Designing a Nanobody Against the Ribonuclease P Protein Component from Cardinium

The target is the protein component of ribonuclease P from Cardinium, the partner of the RNA in an enzyme that trims transfer RNA precursors. The chain shown may be one domain of it.

Target sequence: MGKNNLPKCHRLTNRKHIKMLFQEGRRLRLHLCSVFYLQKKQEQFRCNQVLFAVSKRHLRSAVQRNKVKRLLREAYRINKYLLDDVLAPTGFAFLIGYVYTGKEEEIHYPILNKAVIRSLQHLSALLSQALY

The binder is a nanobody, a single antibody domain that reaches its target mainly through three loops, CDR1 to CDR3. Both chains are numbered sequentially from the first residue shown.

Starting design: QVQLVESGGGLVQAGGSLRLSCAASRRGPILYVMAWFRQAPGKEREFVAKILDIFDFTTYGDSVKGRFTISRDNAEYLVYLQMDSLKPEDTAVYYCAASTNMRAKDSPSDYDYWGQGTQVTVSS

Structure prediction before any mutation:
């Protein structure tokens, strides 16, 4: 199994957990993206769980909505090692939600990739402070 | 500029039903939360219900829970308030509200945009 795959356990699909993330989680506002996160102990959640979303009202084109979710998912997939490499020693996992907040014409992979990297570095710093 | 226009208000007998609609303009910033508030004469605006665009998560005020249902039509930029089992104390001006903040809750100060209101009167 490659370091950059996104296994099924990493998919945040449980509706009660999604509601908890958006109601109780913290928010990190980044360029073109808001990142919701909630830290949980690993006895409840075996791995980090992530979702990618965009408003249907905001981006009416299904093609563009699917494109931006795919780009965010790819950015997460290739960069998740920034978080995964510090996860095991801490006993914690995150519920994470990426919400695209830009306009249709602002969809740009380099910008989204940078936002995802910055979010993962932020979360890693939160976990790493318990180690150092 | 965001415009919110309510419709569907009117006079109804106690125990009856009424459905309010709110049309939001398509221009302007992203409206993540749509809500209904109401104001009876001499009282403060009271939170009725809200719906979050991303996941259709709904929240209701305690006085209307179980009787009112908020919903929306994404394709038409419409939000509805279905009001069942109406009581005289539901008599108020009902306002549609919207927020660009995904975390908007039950305070009027959380909402950036407001409609002009529609009167609902419930007779005994």
């Amino acid at each position: 199994m490659g370091k950059n795959n996104l296994p099924k356990c990493h998919r945040l699909t449980n509706r009660k957990h999604i509601k908890m993330l958006f109601q109780e989680g913290r928010r990190l506002r980044l360029h073109l993206c808001s990142v919701f996160y909630l830290q949980k102990k690993q006895e409840q959640f075996r791995c980090n769980q992530v979702l990618f979303a965009v408003s249907k009202r905001h981006l009416r084109s299904a093609v563009q909505r699917n494109k931006v979710k795919r780009l965010l998912r790819e950015a997460y997939r290739i960069n998740k090692y920034l978080l995964d490499d510090v996860l095991a020693p801490t006993g914690f996992a995150f519920l994470i939600g990426y919400v695209y907040t830009g306009k249709e014409e602002e969809i740009h992979y380099p910008i989204l990739n940078k936002a995802v990297i910055r979010s993962l570095q932020h979360l890693s710093a939160l976990l790493s402070q318990a180690l150092y | 500029q965001v415009q919110l226009v309510e419709s569907g208000g009117g006079l109804v007998q106690a125990g009856g039903s009424l459905r309010l609609s709110c049309a939001a303009s398509r221009r302007g910033p992203i409206l993540y939360v749509m809500a209904w508030f109401r104001q009876a004469p001499g009282k403060e605006r009271e939170f009725v219900a809200k719906i979050l665009d991303i996941f259709d998560f709904t929240t209701y005020g305690d006085s209307v829970k179980g009787r009112f249902t908020i919903s929306r039509d994404n394709a038409e930029y419409l939000v509805y308030l279905q009001m069942d089992s109406l009581k005289p104390e539901d008599t108020a001006v009902y306002y549609c509200a919207a927020s660009t903040n995904m975390r908007a809750k039950d305070s009027p100060s959380d909402y950036d945009y407001w409609g002009q209101g529609t009167q609902v009167t419930v007779s005994s």

All the structures and effects below are computed by a prediction model, not measured, and real binding may differ.

In the starting design, CDR2 does much of the work. Its F55 sits among target I18, F22, L51 and A53, and its backbone hydrogen-bonds to target R15. F57 lies against target R15, I18 and K19, while D53 hydrogen-bonds to target S55 and I54 leans on that same serine. In CDR1, I30 rests on target H58 and T101, and R26 sits near target R60, positive beside positive. In CDR3, N101 hydrogen-bonds to target R27, M102 covers target F36 and V99, and the side chain of R103 hydrogen-bonds to the backbone of target F22, Q23 and G25. Framework Y77 lies over target R57 and R60. Each design below starts from the best one so far, called the parent.

Design 1. Problem: What happens with R26Q/F55W? The first replacement removes the charge near target R60; the second puts a larger aromatic ring where F55 fills the greasy pocket. Solution: The pair is expected to hurt, and the parent stays. The model finds no pose it trusts, so no new contacts can be read. Tryptophan may be too large for this pocket, but the two replacements are not separated.

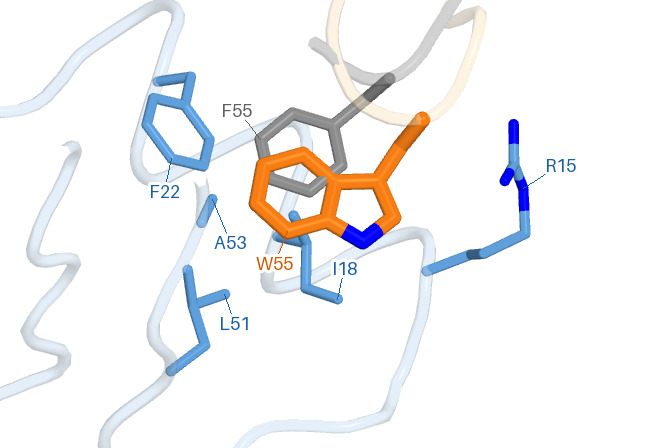
Close-up of F55W near target R15, I18, F22, L51 and A53, with the old side chain gray, the new one orange and the target's residues blue. These views use one predicted model apiece and draw its polar contacts as dashes; a bond that most other predictions lack is treated as absent in the text.

Design 2. Problem: Can the parent take R26E/M34Y/D56M/F57E? R26 sits near target R60, M34 has no steady contact, D56 only grazes target R15, and F57 covers target R15, I18 and K19. Solution: This design is expected to hurt badly, so the parent is kept. Its placement is too uncertain to show contacts. One possible reason is that glutamate gives up the greasy surface F57 offers I18, though any of the four could be at fault.

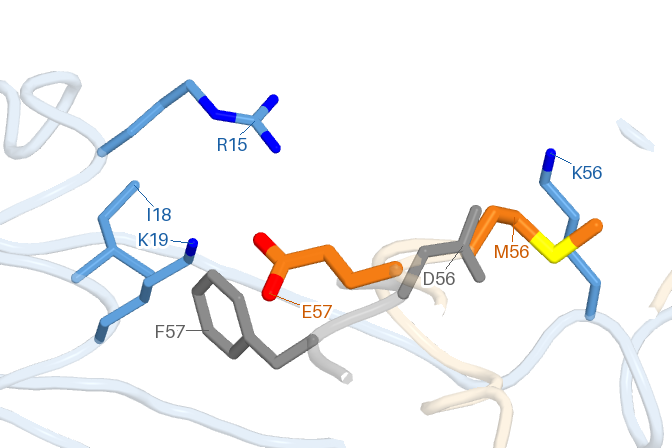
Close-up of F57E and D56M near target R15, I18, K19 and K56.

Design 3. Problem: What does D53V/F57L do to CDR2? D53 hydrogen-bonds to target S55, and F57 lies on target R15, I18 and K19. Solution: It is expected to hurt, and neither replacement is carried forward. No dependable pose emerges. Valine cannot hydrogen-bond through its side chain, so the link to S55 is probably lost; what leucine does here stays open.

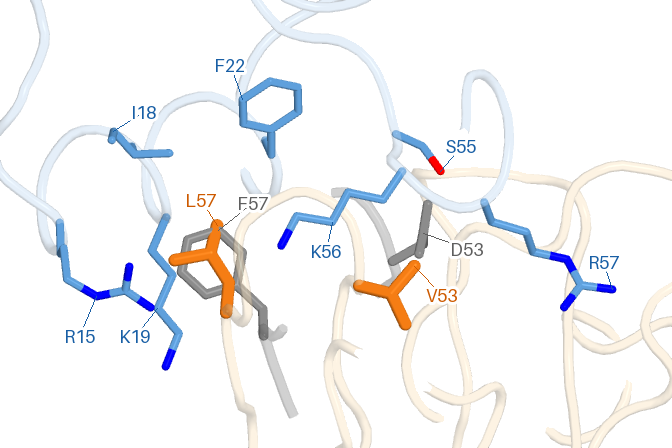
Close-up of F57L and D53V near target R15, I18, K19, F22, S55, K56 and R57.

Design 4. Problem: How does R26Q/I30L/I54H/D56H fare? The old residues are R26 near target R60, I30 on target H58 and T101, I54 on target S55, and D56 at the edge of target R15. Solution: The set is expected to hurt badly, and the parent is unchanged. The model cannot settle the complex. Swapping greasy I54 for polar histidine may contribute, but nothing here isolates it.

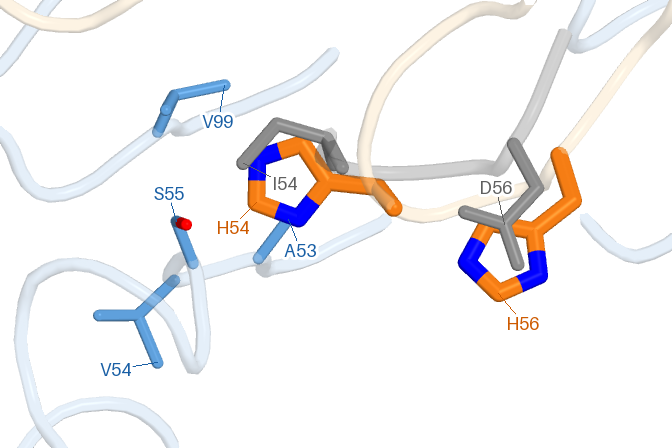
Close-up of I54H and D56H near target A53, V54, S55 and V99.

Design 5. Problem: Is I30V, a slightly smaller greasy side chain in CDR1, enough to matter where I30 touches target H58 and T101? Solution: It is expected to make no real difference, and the parent stays. V30 keeps H58 but loses T101, while binder R103 gains contact with target F36. The two side chains are alike in character, which probably explains the small effect.

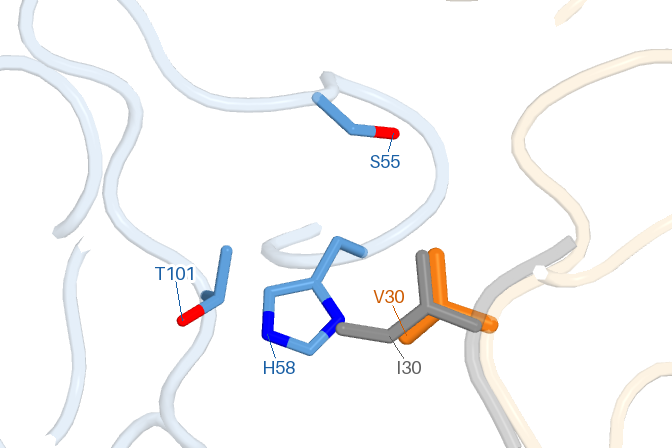
Close-up of I30V near target S55, H58 and T101.

Design 6. Problem: What follows from D53F/F55L/F57K/R103K? These replace the hydrogen bond to target S55, the pocket-filling ring, the ring over target R15, I18 and K19, and the side chain that bonds to the backbone of target F22, Q23 and G25. Solution: Together they are expected to hurt, and the parent holds. The new pose is not reliable enough to interpret. Lysine at 57 would bring positive charge towards R15 and K19, a plausible but unproven part of the loss.

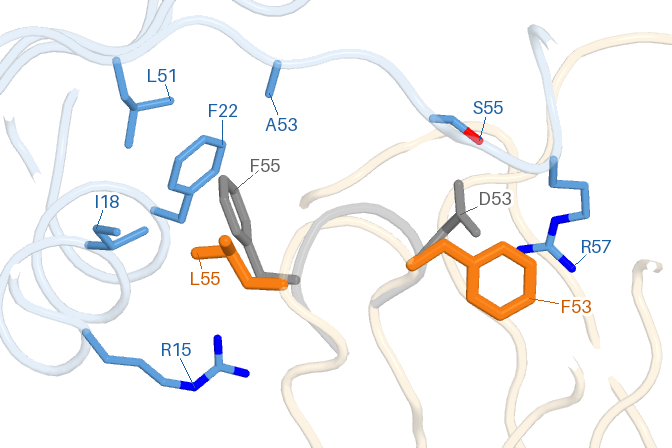
Close-up of F55L and D53F, with the variant laid onto the earlier design's pose, near target R15, I18, F22, L51, A53, S55 and R57.

Design 7. Problem: Can D53Y, tested alone, replace the aspartate that hydrogen-bonds to target S55? Solution: No, it is expected to hurt, and D53 remains in the parent. The model offers no trustworthy pose for Y53. The likely cost is the negative charge, since S55 is followed in the target by positively charged K56 and R57.

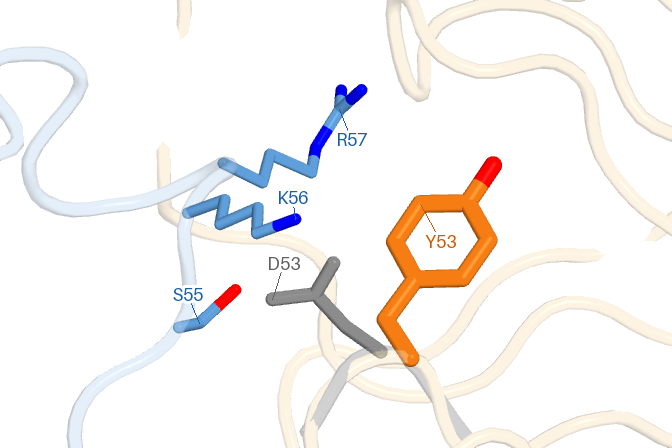
Close-up of D53Y near target S55, K56 and R57.

Design 8. Problem: What does R103Q do in CDR3, where the arginine side chain bonds to the backbone of target F22, Q23 and G25? Solution: This single replacement is expected to help greatly, and Q103 enters the parent. Its side chain keeps the bonds to F22 and G25, drops Q23 and also rests on target F36; Y77 loses R60. Glutamine probably suits the site because it can hydrogen-bond without bringing a positive charge near target R27.

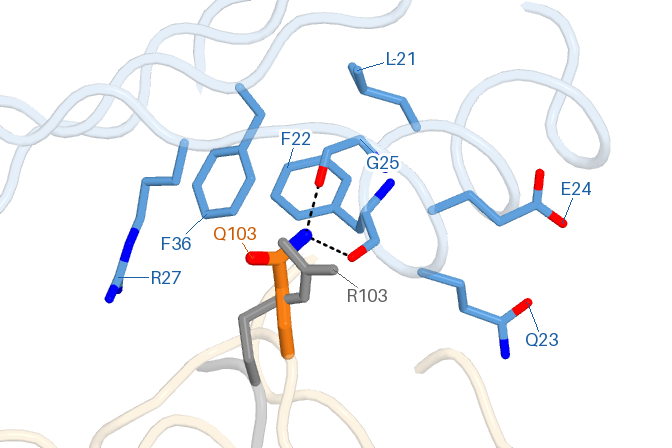
Close-up of R103Q near target L21, F22, Q23, E24, G25, R27 and F36.

Design 9. Problem: Does I30V/D53E/M102V/Q103Y improve on this parent? I30 touches target H58, D53 bonds to S55 and leans on R57, M102 covers F36 and V99, and Q103 bonds to the backbone of F22 and G25 while resting on F36. Solution: It is expected to hurt badly, and the parent stays. Y103 gains broad contact with target F22, G25, R26 and F36 and bonds to the backbone of G25 and R26. However, V102 loses V99, E53 loses R57, and T58 loses its backbone bond to K19. More contact at 103 does not rescue the design, and the contacts do not show which replacement costs most.

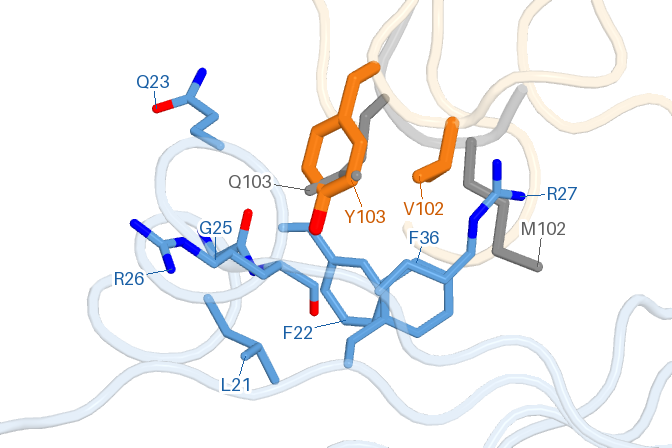
Close-up of Q103Y and M102V near target L21, F22, Q23, G25, R26, R27 and F36.

Design 10. Problem: What about R26N/Y32F/D53T/T59R? R26 is near target R60, Y32 skims S55, Y100 and T101, D53 bonds to S55 and leans on R57, and T59 hydrogen-bonds to Q23. Solution: The set is expected to hurt badly and is dropped. No firm pose is predicted. Threonine at 53 removes a negative charge near R57, one plausible cost among four untested ones.

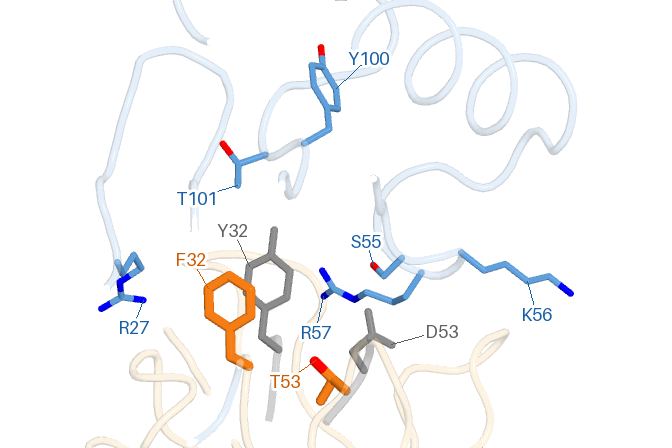
Close-up of Y32F and D53T near target R27, S55, K56, R57, Y100 and T101.

Design 11. Problem: Can L52I/F57M reshape the greasy part of CDR2, where L52 touches target F22 and F57 covers R15, I18 and K19? Solution: The pair is expected to hurt, so the parent is kept. I52 has no steady contact, while M57 keeps I18 and K19, gains F22 and loses R15. The lost contacts may matter, but this pair alone cannot say which replacement is responsible.

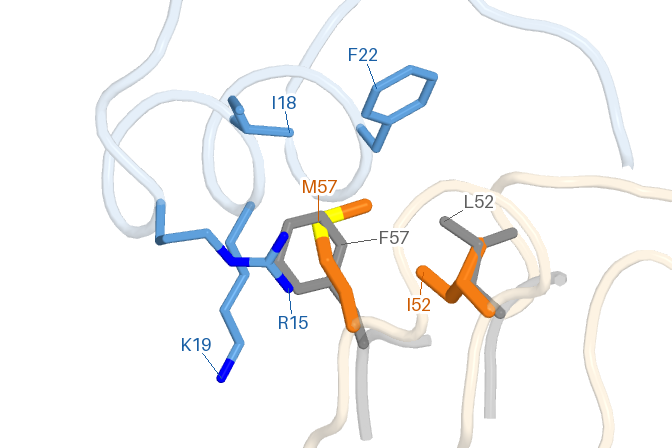
Close-up of F57M and L52I near target R15, I18, K19 and F22.

Design 12. Problem: And L52I by itself, with L52 again starting on target F22? Solution: It is expected to be neutral, and the parent stays. I52 moves to target Q23, and M102 picks up F22. The two side chains are equally greasy and similar in size, which fits the result. It also makes F57M the likelier source of the harm in Design 11.

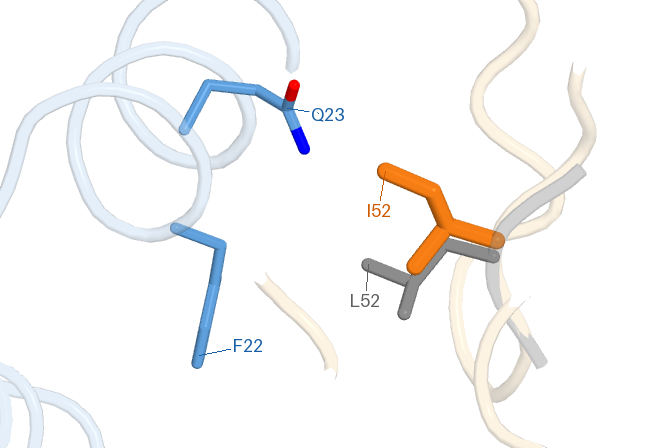
Close-up of L52I near target F22 and Q23.

Design 13. Problem: Would Q103E, a negative charge close to target R27, outdo the glutamine that bonds to the backbone of F22 and G25 and rests on F36? Solution: It is expected to hurt, and Q103 stays. E103 does form a salt bridge with R27, but it gives up F36 and both backbone bonds. The new charge pairing probably does not repay those losses.

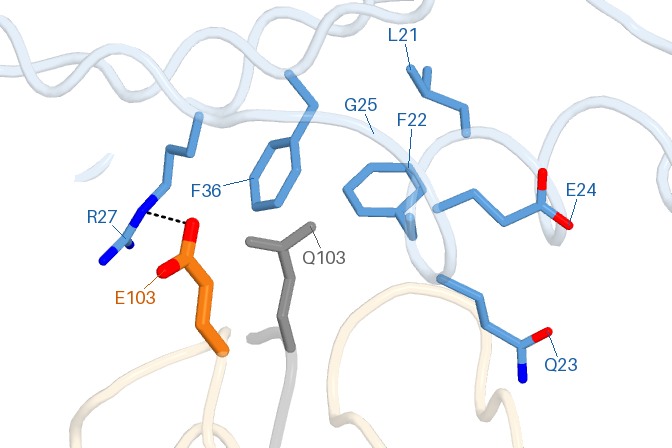
Close-up of Q103E near target L21, F22, Q23, E24, G25, R27 and F36.

Design 14. Problem: What does I30T/F57L bring? I30 touches target H58, and F57 lies on R15, I18 and K19. Solution: The pair is expected to help, and both replacements join the parent. T30 hydrogen-bonds to H58 and also touches R57; L57 keeps I18 and gains F22, at the cost of R15 and K19. Threonine's polar group probably suits the histidine, but the credit cannot be divided.

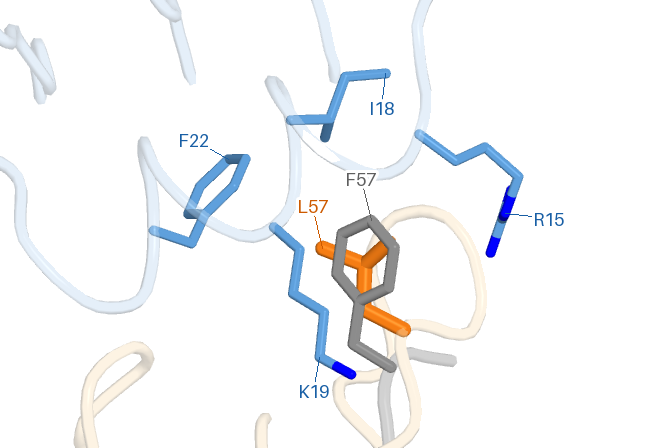
Close-up of F57L near target R15, I18, K19 and F22.

Design 15. Problem: How does V33T/I54L/N101D/P108E compare? V33 and P108 have no steady contact, I54 rests on target F22, S55 and V99, and N101 only brushes R27. Solution: It is expected to help, and all four join the parent. L54 keeps the same three partners, D101 still brushes R27, and T33 and E108 remain without steady contact. D53 even loses bonds to the backbone of K56 and R57. The contacts do not explain the gain; added negative charge facing a target rich in arginine and lysine is one possibility.

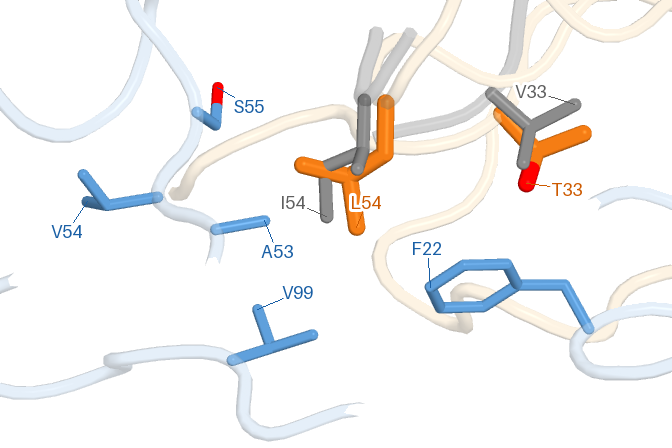
Close-up of I54L and V33T near target F22, A53, V54, S55 and V99.

Design 16. Problem: Can L57R/T58N work, given that L57 touches target R15, I18, K19 and F22 and the backbone of T58 bonds to K19? Solution: It is expected to hurt badly, and the parent stays. R57 loses K19 and F22 and sits near R15, N58 only grazes K19, and F55 loses its backbone bond to R15. Repulsion between the two arginines is a likely factor, though T58N may share the blame.

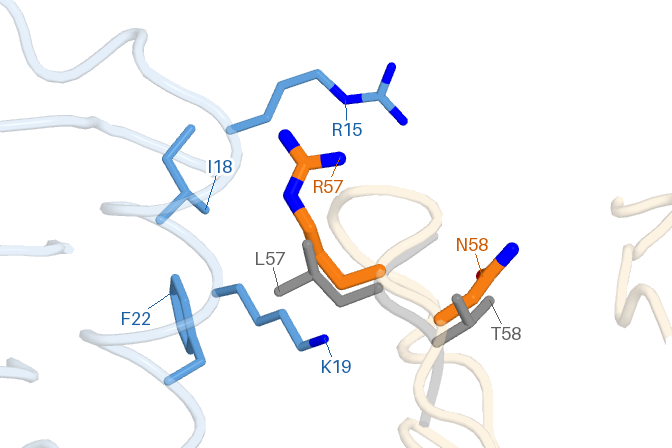
Close-up of L57R and T58N near target R15, I18, K19 and F22.

Design 17. Problem: Does the pocket need the ring of F55, or will F55P do? F55 touches target I18, F22, L51 and A53, and its backbone bonds to R15. Solution: The replacement is expected to hurt badly, and F55 stays. P55 merely grazes R15, losing all four greasy contacts and the backbone bond. Proline is probably too small to fill the space.

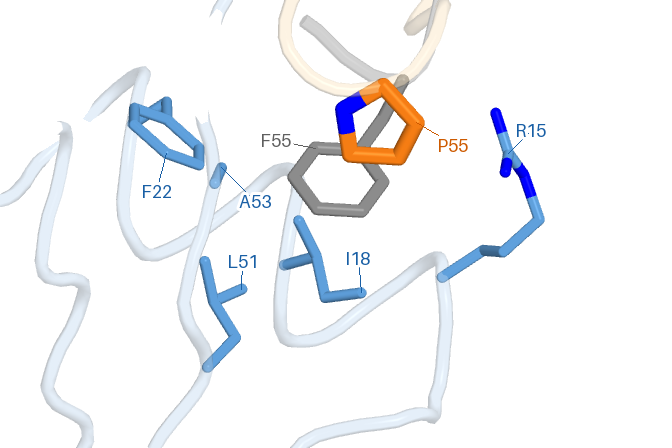
Close-up of F55P near target R15, I18, F22, L51 and A53.

The best design overall is the parent left after Design 17. It carries R103Q, I30T/F57L and V33T/I54L/N101D/P108E, and is expected to be far better than the starting design.

Final design: QVQLVESGGGLVQAGGSLRLSCAASRRGPTLYTMAWFRQAPGKEREFVAKILDLFDLTTYGDSVKGRFTISRDNAEYLVYLQMDSLKPEDTAVYYCAASTDMQAKDSESDYDYWGQGTQVTVSS

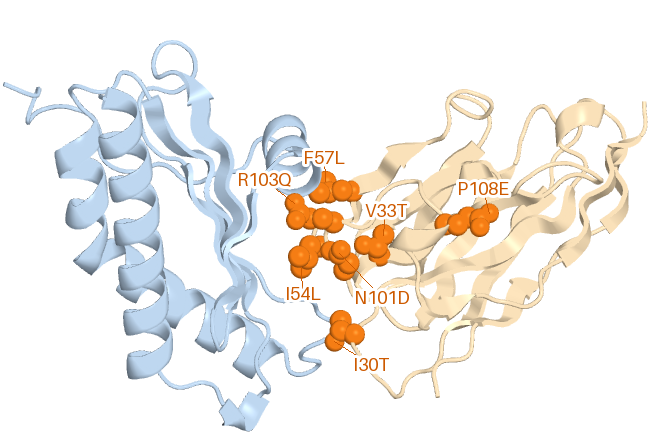
The whole final complex, with the target pale blue, the binder pale orange and the side chains that differ from the start as orange spheres.

What does this target want from a binder? The predictions favor a greasy CDR2 core. Position 55 calls for phenylalanine: proline alone does great harm, and tryptophan and leucine appear only in designs that lose. Position 57 favors a greasy side chain, with leucine in the best design, although leucine also appears in one losing pair. Glutamate, lysine and arginine there all belong to losing sets. Leucine or isoleucine serves at 52, and leucine at 54 keeps the contacts isoleucine makes.

Around that core, the predictions favor polar side chains at particular points. Aspartate at 53 is the safest choice beside target S55, K56 and R57; tyrosine alone hurts, and the other substitutes lose in company. Glutamine at 103 is the clearest single gain, combining backbone bonds with contact on F36, and glutamate alone is worse. Threonine at 30 looks promising beside H58, but it arrived with F57L. Position 26 remains unsettled, because it never changes alone.

The things to avoid are positive charge near target R15, a shrunken side chain in the pocket at 55, and trading the backbone bonds at 103 for a salt bridge.